Designing an antibody against an F420-dependent oxidoreductase

The target is a PPOX class F420-dependent oxidoreductase of the TIGR03667 family, from Actinomycetes.

Target sequence: MTFEMTDQVLRRLTDDTLVWLTTVTPSGRPAPRLVWFMWLDGASDPSQDAARLAPSRSACLIYSQPGAAKLRHIAVNDRVTLNFNSNELGGDAIVLAGRAELVPDAPSAAEVPGLLAKYAEMLAAIGMTAEHFTGTYTVAMRVIPDHAWTVSA

Starting antibody Fv: VH: QVQLQQSGPRLVRPSQTLSLTCAISGDSIDSVFYGWSWIRQSPSRGLEWLGRTLPALDGFNDYAVSVKSRITVNPDTSRNQFTLQLNSVTPEDTALYYCARRRIFDRTFGLDYWGQGTLVTVSS VL: QSALTQPASVSGSPGQSITISCTGTSSDIGGSDYVSWYQQHPDKAPKVLLYDVSTRASGVSSRFSGSKSGNTASLTISGLQAEDQADYHCSSFVPNVGFVFGGGTKLTVL

The site combines a helix and loop around Ala125 to Thr129 with a patch that includes Leu34, Trp36, Gln65 and Lys70. Target residues have no prefix, while H: and L: mark the antibody's heavy and light chains, each numbered sequentially. Every structure and binding outcome here is computed, not measured. Each variant is built on and compared with the best design so far, called the template.

1. What happens with H:Arg52 to Trp and H:Leu57 to Phe? The arginine hydrogen-bonds to the backbone of Ile126 and Gly127, and the leucine rests against Trp36, Phe133 and Tyr137. Prediction: binding is weaker, and the starting design remains the template. No reliable pose emerges, so losing the arginine's bonds is only a possible cause.

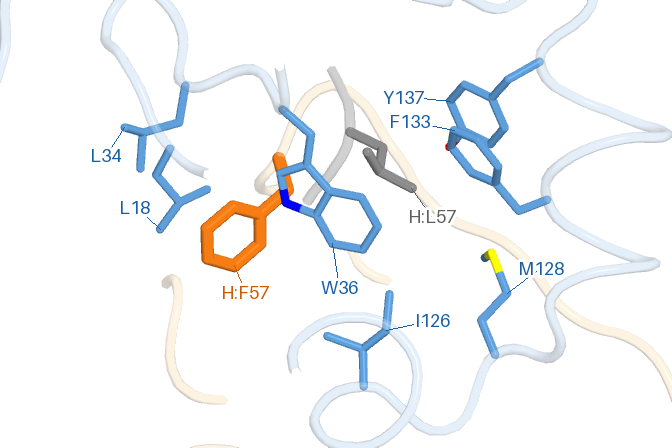
H:Leu57 to Phe near Trp36, Phe133 and Tyr137, with the old side chain gray, the new one orange and target residues blue. In every panel, a dashed line is a polar contact in that particular model; the description keeps to bonds found in a majority of the models.

2. What about H:Val32 to Tyr with L:Asn96 to Asp? The valine touches Leu34, and the asparagine hydrogen-bonds to Thr129 and His132. Prediction: binding is stronger, making this the template. H:Tyr32 reaches Leu18, Leu34 and Met122 and hydrogen-bonds to Trp36, while L:Asp96 adds a bond to the Thr129 backbone. Broader hydrophobic contact, a better-anchored loop, or both may explain the gain.

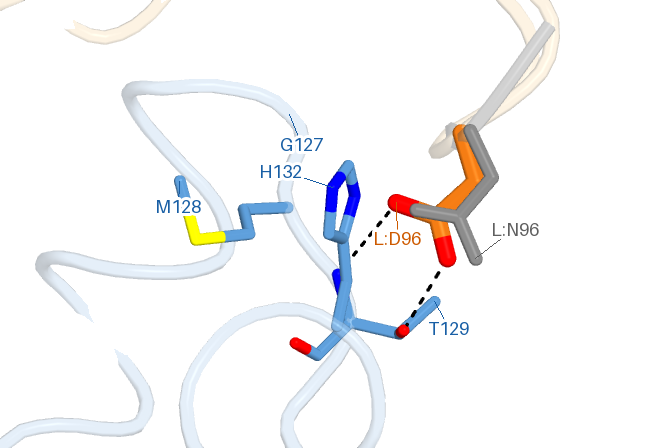
L:Asn96 to Asp beside Thr129 and His132.

3. How do H:Arg52 to Ile and L:Asp96 to Tyr fare? The arginine bonds to Ile126 and Gly127, the aspartate to Thr129 and His132. Prediction: far weaker binding, so neither is kept. H:Ile52 makes no lasting contact, and L:Tyr96 lies against Ala124 and Gly127 through Thr129. Packing apparently cannot replace the hydrogen bonds along this stretch.

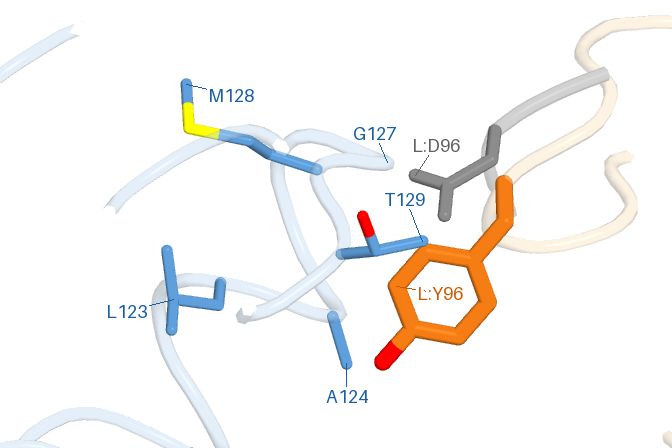
L:Asp96 to Tyr near Ala124 and Thr129, with the old binder laid onto the new pose.

4. What follows from H:Leu57 to Tyr and H:Ile104 to Leu? Both old residues touch Ile126; the leucine's backbone also bonds to Tyr137, and the isoleucine meets Ala125. Prediction: the pair binds more strongly and is carried forward. H:Tyr57 adds a backbone hydrogen bond to Gln65, H:Leu104 keeps only Ile126, and H:Phe105 settles against Met122 and Ala125. The antibody's loops may sit better, though neither mutation can be credited alone.

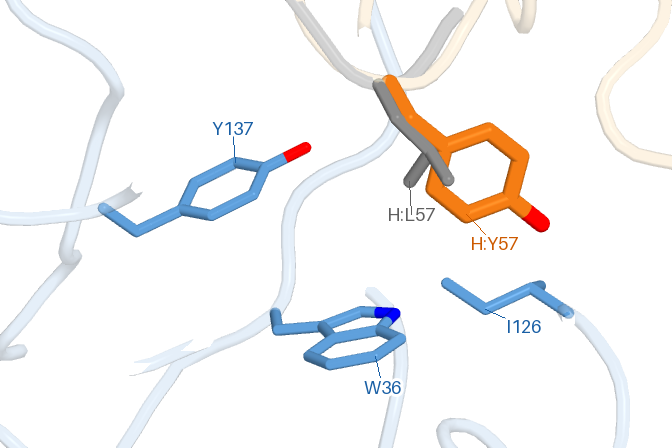
H:Leu57 to Tyr among Trp36, Ile126 and Tyr137.

5. Where do H:Arg52 to Glu and H:Arg102 to Asn lead? Between them, these arginines hydrogen-bond to the backbone of Ala125, Ile126 and Gly127. Prediction: binding is far weaker, and the template stands. The antibody cannot be placed with confidence. Backbone carbonyls plausibly need long hydrogen-bond donors here, and glutamate cannot donate while asparagine is short.

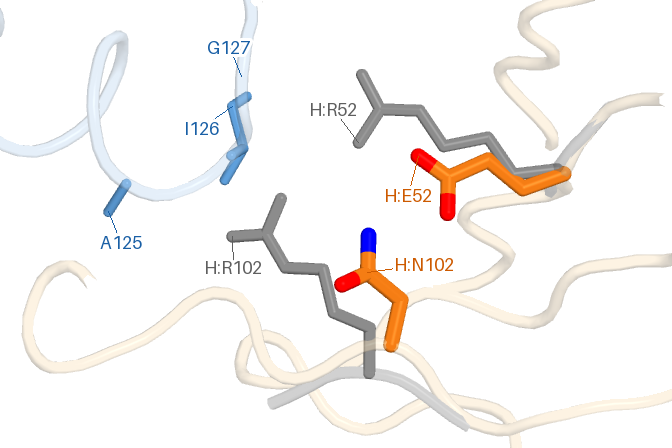
H:Arg52 to Glu and H:Arg102 to Asn, laid onto the earlier pose near Ala125, Ile126 and Gly127.

6. What would you expect of H:Phe105 to Glu with L:Gly31 to Ala? The phenylalanine lies against Met122 and Ala125, while the glycine has no stable contact. Prediction: stronger binding, and a new template. Neither new residue holds the target steadily, but H:Arg107 gains a salt bridge to Glu121 and contact with Ala125, so the benefit may be indirect.

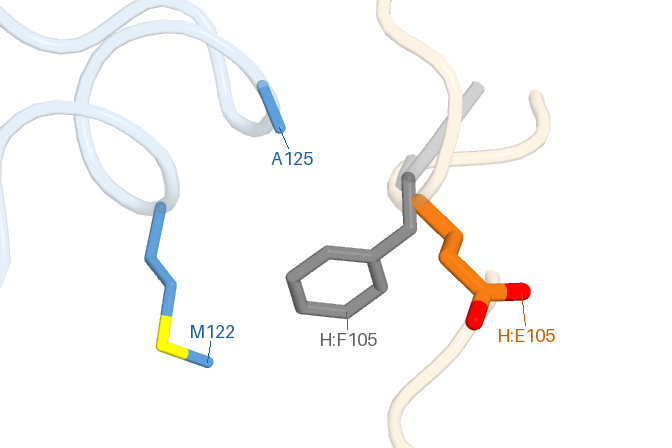
H:Phe105 to Glu near Met122 and Ala125.

7. How does binding respond to H:Asp58 to Met and L:Tyr34 to Trp? The aspartate forms a salt bridge with Lys70, hydrogen-bonds with Gln65 and touches Tyr137; the tyrosine grazes Ala124. Prediction: it weakens, and both mutations are dropped. H:Met58 leans on Met128 and Tyr137, L:Trp34 stays peripheral, and H:Tyr32 loses Leu34 and Trp36. The missing salt bridge probably contributes.

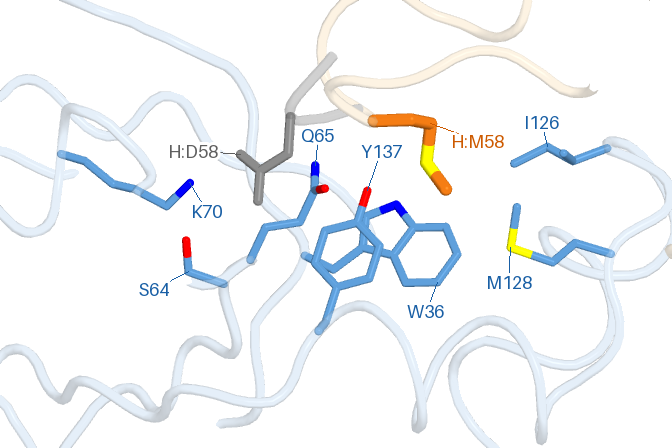
H:Asp58 to Met with Gln65, Lys70, Met128 and Tyr137.

8. What if H:Asp30 to Gly, H:Tyr32 to Arg, H:Tyr57 to Leu and L:Val97 to Ile come together? H:Tyr32 contacts Leu18, Leu34, Trp36 and Met122, H:Tyr57 contacts Trp36, Ile126 and Tyr137, and the others have no steady partner. Prediction: binding is weaker than for the template, which stays. H:Arg32 retains only Leu18, H:Leu57 meets Trp36, Phe133 and Tyr137, and H:Asp58 loses Gln65. That loss, or a charge beside hydrophobic residues, may be responsible.

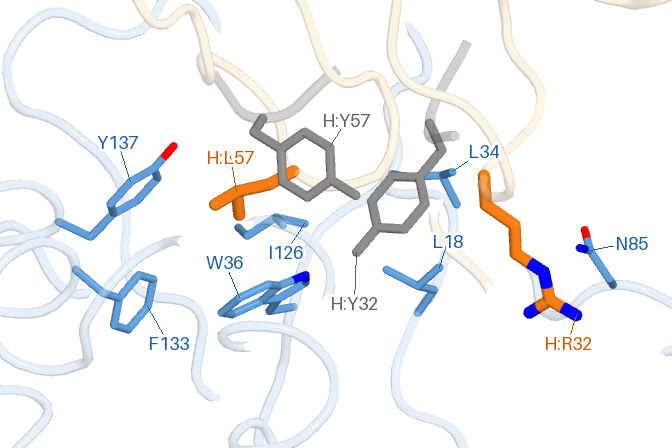
H:Tyr57 to Leu and H:Tyr32 to Arg around Leu18, Leu34, Trp36 and Tyr137.

9. What comes of H:Phe33 to Leu, H:Asp106 to Ile, L:Ser32 to Asn and L:Ala57 to Leu? None of the old residues touches the target consistently. Prediction: binding strengthens, and all four enter the template. Only H:Ile106 among them makes steady contact, against Glu121 and Ala124. Elsewhere H:Leu54 gains Ile126, while H:Arg107 releases Glu121 and Ala125. New packing on the helix is a plausible cause, though it is not isolated.

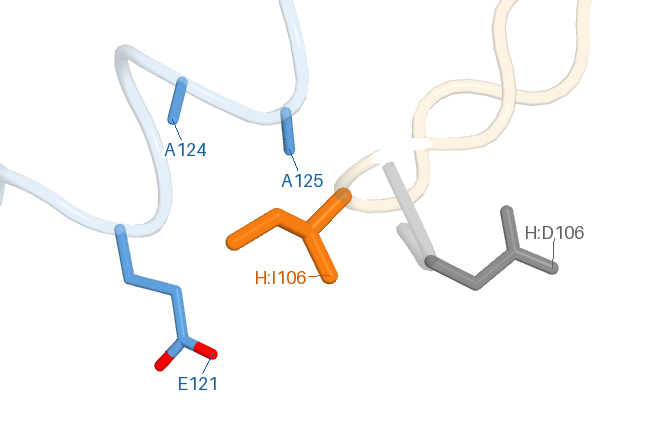
H:Asp106 to Ile beside Glu121, Ala124 and Ala125.

10. How do L:Phe93 to Tyr and L:Asp96 to Ser compare? The phenylalanine covers Gly127, and the aspartate bonds to Thr129 and His132. Prediction: binding is essentially unchanged, so the template is retained. L:Ser96 preserves those bonds, both new residues bond to the Gly127 backbone, and H:Leu54 loses Ile126. This suggests that hydrogen bonding matters more than charge at L:96.

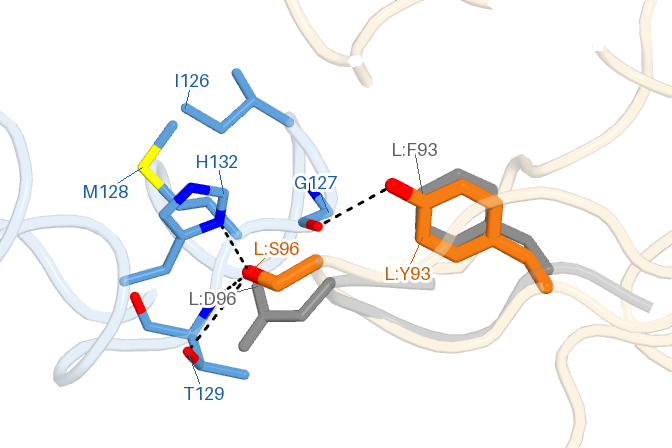
L:Asp96 to Ser and L:Phe93 to Tyr by Gly127, Thr129 and His132.

11. What is the effect of H:Leu54 to Lys, H:Tyr57 to Trp, H:Phe60 to Tyr and H:Phe109 to Thr? In order, the old side chains touch Ile126; Trp36 and Ile126; Met128, His132 and Thr136; and Gly127. Prediction: much weaker binding rules this variant out. With no trustworthy pose, contacts cannot explain it, although disturbed hydrophobic packing around Ile126 is a reasonable guess.

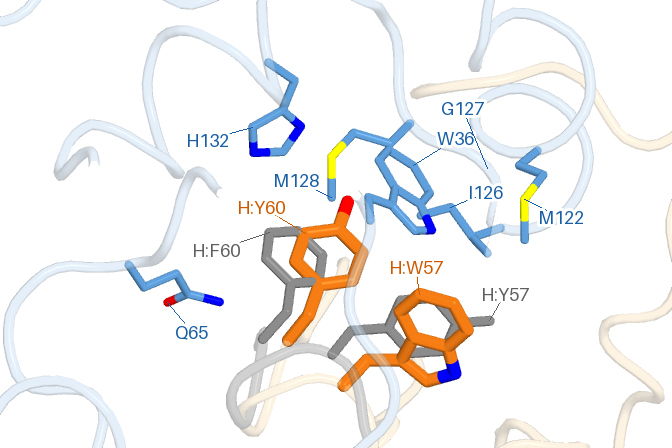
H:Tyr57 to Trp and H:Phe60 to Tyr near Trp36, Ile126, Met128 and His132.

12. And H:Asp58 to Trp with H:Ile106 to Val? The aspartate engages Ser64, Gln65, Lys70 and Tyr137, and the isoleucine meets Glu121 and Ala124. Prediction: binding is far weaker, leaving the template in place. H:Val106 keeps its partners and adds Ala125, but H:Trp58 shifts to Trp36, Met122 and Ile126, while H:Tyr32 and H:Tyr57 lose packing. Besides removing the salt bridge, the bulky ring seems to displace its neighbours.

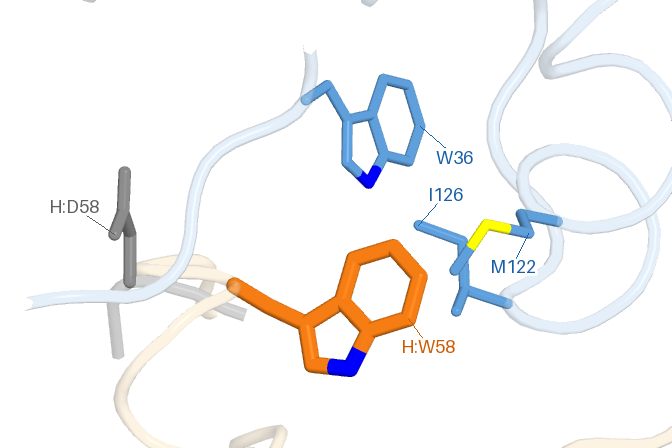
H:Asp58 to Trp near Trp36, Met122 and Ile126, with the old binder laid onto the new pose.

13. What do H:Tyr32 to Ser, H:Arg102 to His, H:Glu105 to Phe and L:Ala31 to Gly do? The tyrosine contacts Leu18, Leu34 and Trp36, the arginine bonds to the Ala125 backbone, the glutamate brushes Ala125, and the alanine has no regular partner. Prediction: they weaken binding greatly and are discarded. H:Phe105 regains Met122 and Ala125, but H:Ser32 hardly reaches Leu34 and H:His102 loses its hold. Those losses probably outweigh the restored packing.

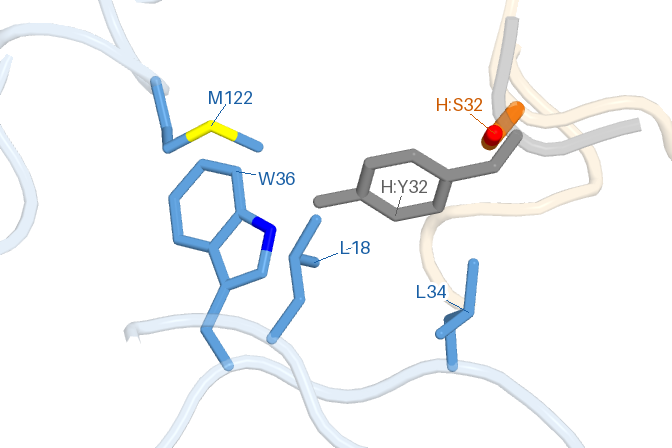
H:Tyr32 to Ser with Leu18, Leu34, Trp36 and Met122.

14. How about H:Tyr32 to Ile and H:Phe60 to Tyr? The tyrosine touches Leu18 and Leu34 and bonds to Trp36; the phenylalanine rests on Met128, His132 and Thr136. Prediction: binding stays about level, and the template is unchanged. H:Ile32 keeps both leucines without the Trp36 bond, while H:Tyr60 bonds to His132 as L:Asp96 ceases to. Hydrophobic coverage may therefore be the main job at H:32.

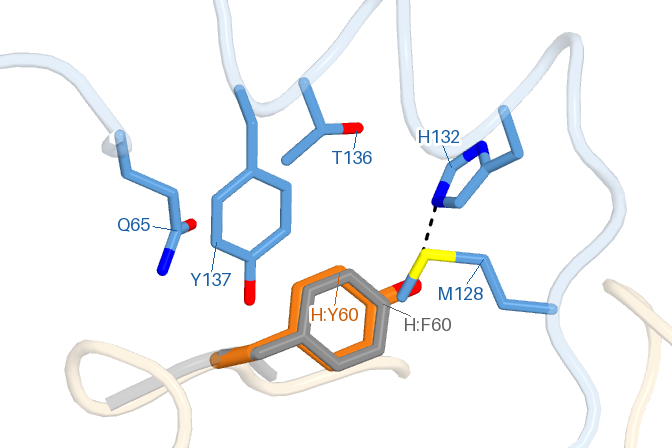
H:Phe60 to Tyr among Gln65, Met128, His132 and Thr136.

15. What results from H:Gly59 to Thr, H:Glu105 to Tyr, L:Pro95 to His and L:Asp96 to Ser? The glycine skims Gln65, the glutamate Ala125, and the proline Gly127 and Thr129, while the aspartate bonds to Thr129 and His132. Prediction: weaker binding, so none is adopted. L:His95 presses against Gly127, but L:Ser96 scarcely meets Thr129. Since serine keeps its bonds in variant 10, the accompanying mutations may be unseating it.

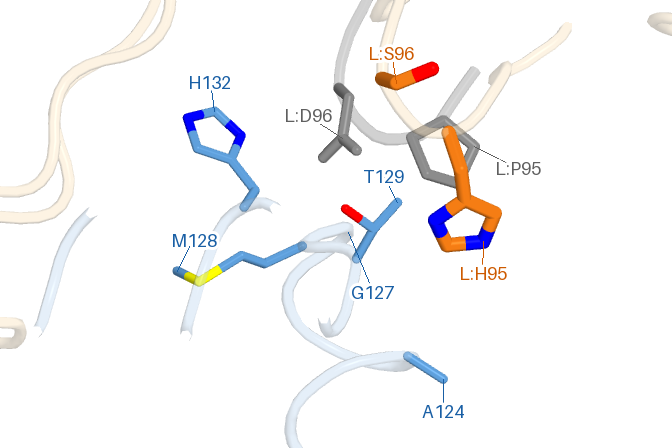
L:Asp96 to Ser and L:Pro95 to His near Gly127, Thr129 and His132.

16. What happens with H:Tyr57 to Leu and H:Asp58 to Lys? The tyrosine lies against Trp36 and Ile126, its backbone bonding to Gln65 and Tyr137, and the aspartate holds Gln65 and Lys70. Prediction: binding is far weaker, and the template remains. H:Leu57 keeps the packing without the bonds, and H:Lys58 only grazes Gln65. Repulsion from Lys70 is a likely contributor.

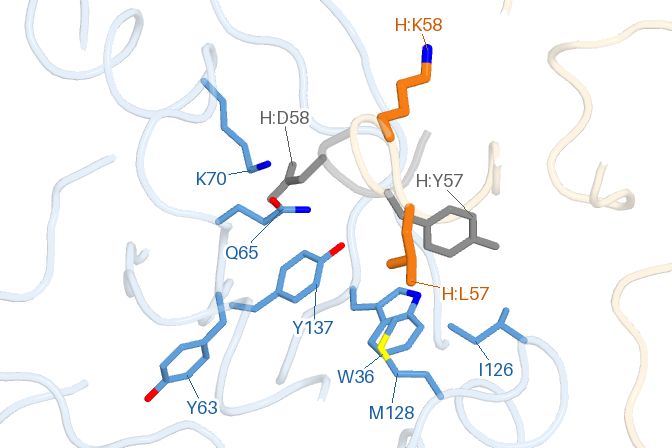
H:Asp58 to Lys and H:Tyr57 to Leu with Trp36, Gln65, Lys70 and Ile126.

The best design is variant 9, which also carries the mutations of variants 2, 4 and 6. Its predicted binding is far stronger than the starting design's, and its interface is modelled with confidence.

Final sequence: VH: QVQLQQSGPRLVRPSQTLSLTCAISGDSIDSYLYGWSWIRQSPSRGLEWLGRTLPAYDGFNDYAVSVKSRITVNPDTSRNQFTLQLNSVTPEDTALYYCARRRLEIRTFGLDYWGQGTLVTVSS VL: QSALTQPASVSGSPGQSITISCTGTSSDIGANDYVSWYQQHPDKAPKVLLYDVSTRLSGVSSRFSGSKSGNTASLTISGLQAEDQADYHCSSFVPDVGFVFGGGTKLTVL

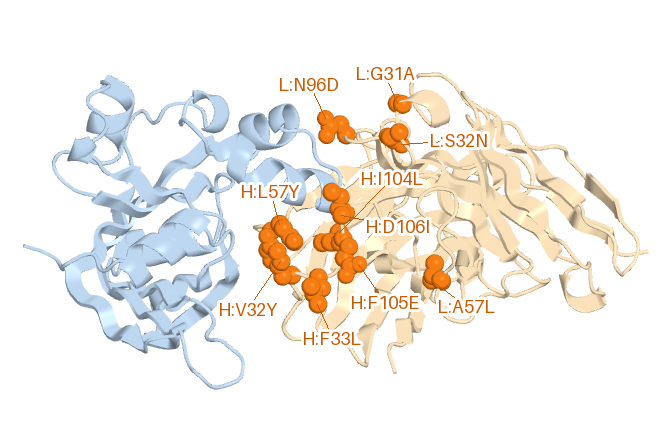
The whole final complex, with the target pale blue, the binder pale orange and side chains that differ from the start as orange spheres.

What, then, does this target want? The predictions favor hydrogen bonds along Ala125 to Thr129, from H:Arg52, H:Arg102 and a small polar residue at L:96, where aspartate serves and serine depends on its setting. They also favor H:Asp58 facing Gln65 and Lys70.

Around these polar anchors, they favor hydrophobic packing: tyrosine or perhaps isoleucine at H:32 against Leu18 and Leu34, H:Leu54, H:Tyr57 and H:Leu104 around Ile126, and H:Ile106 on the helix. Aromatic rings at H:60, H:109 and L:93 cover Met128 and Gly127.

The predictions argue against replacing either arginine, putting a hydrophobic or positive residue at H:58, a small polar or positive one at H:32, or a bulky ring at L:96. Because every variant combines mutations, each of these preferences remains an inference.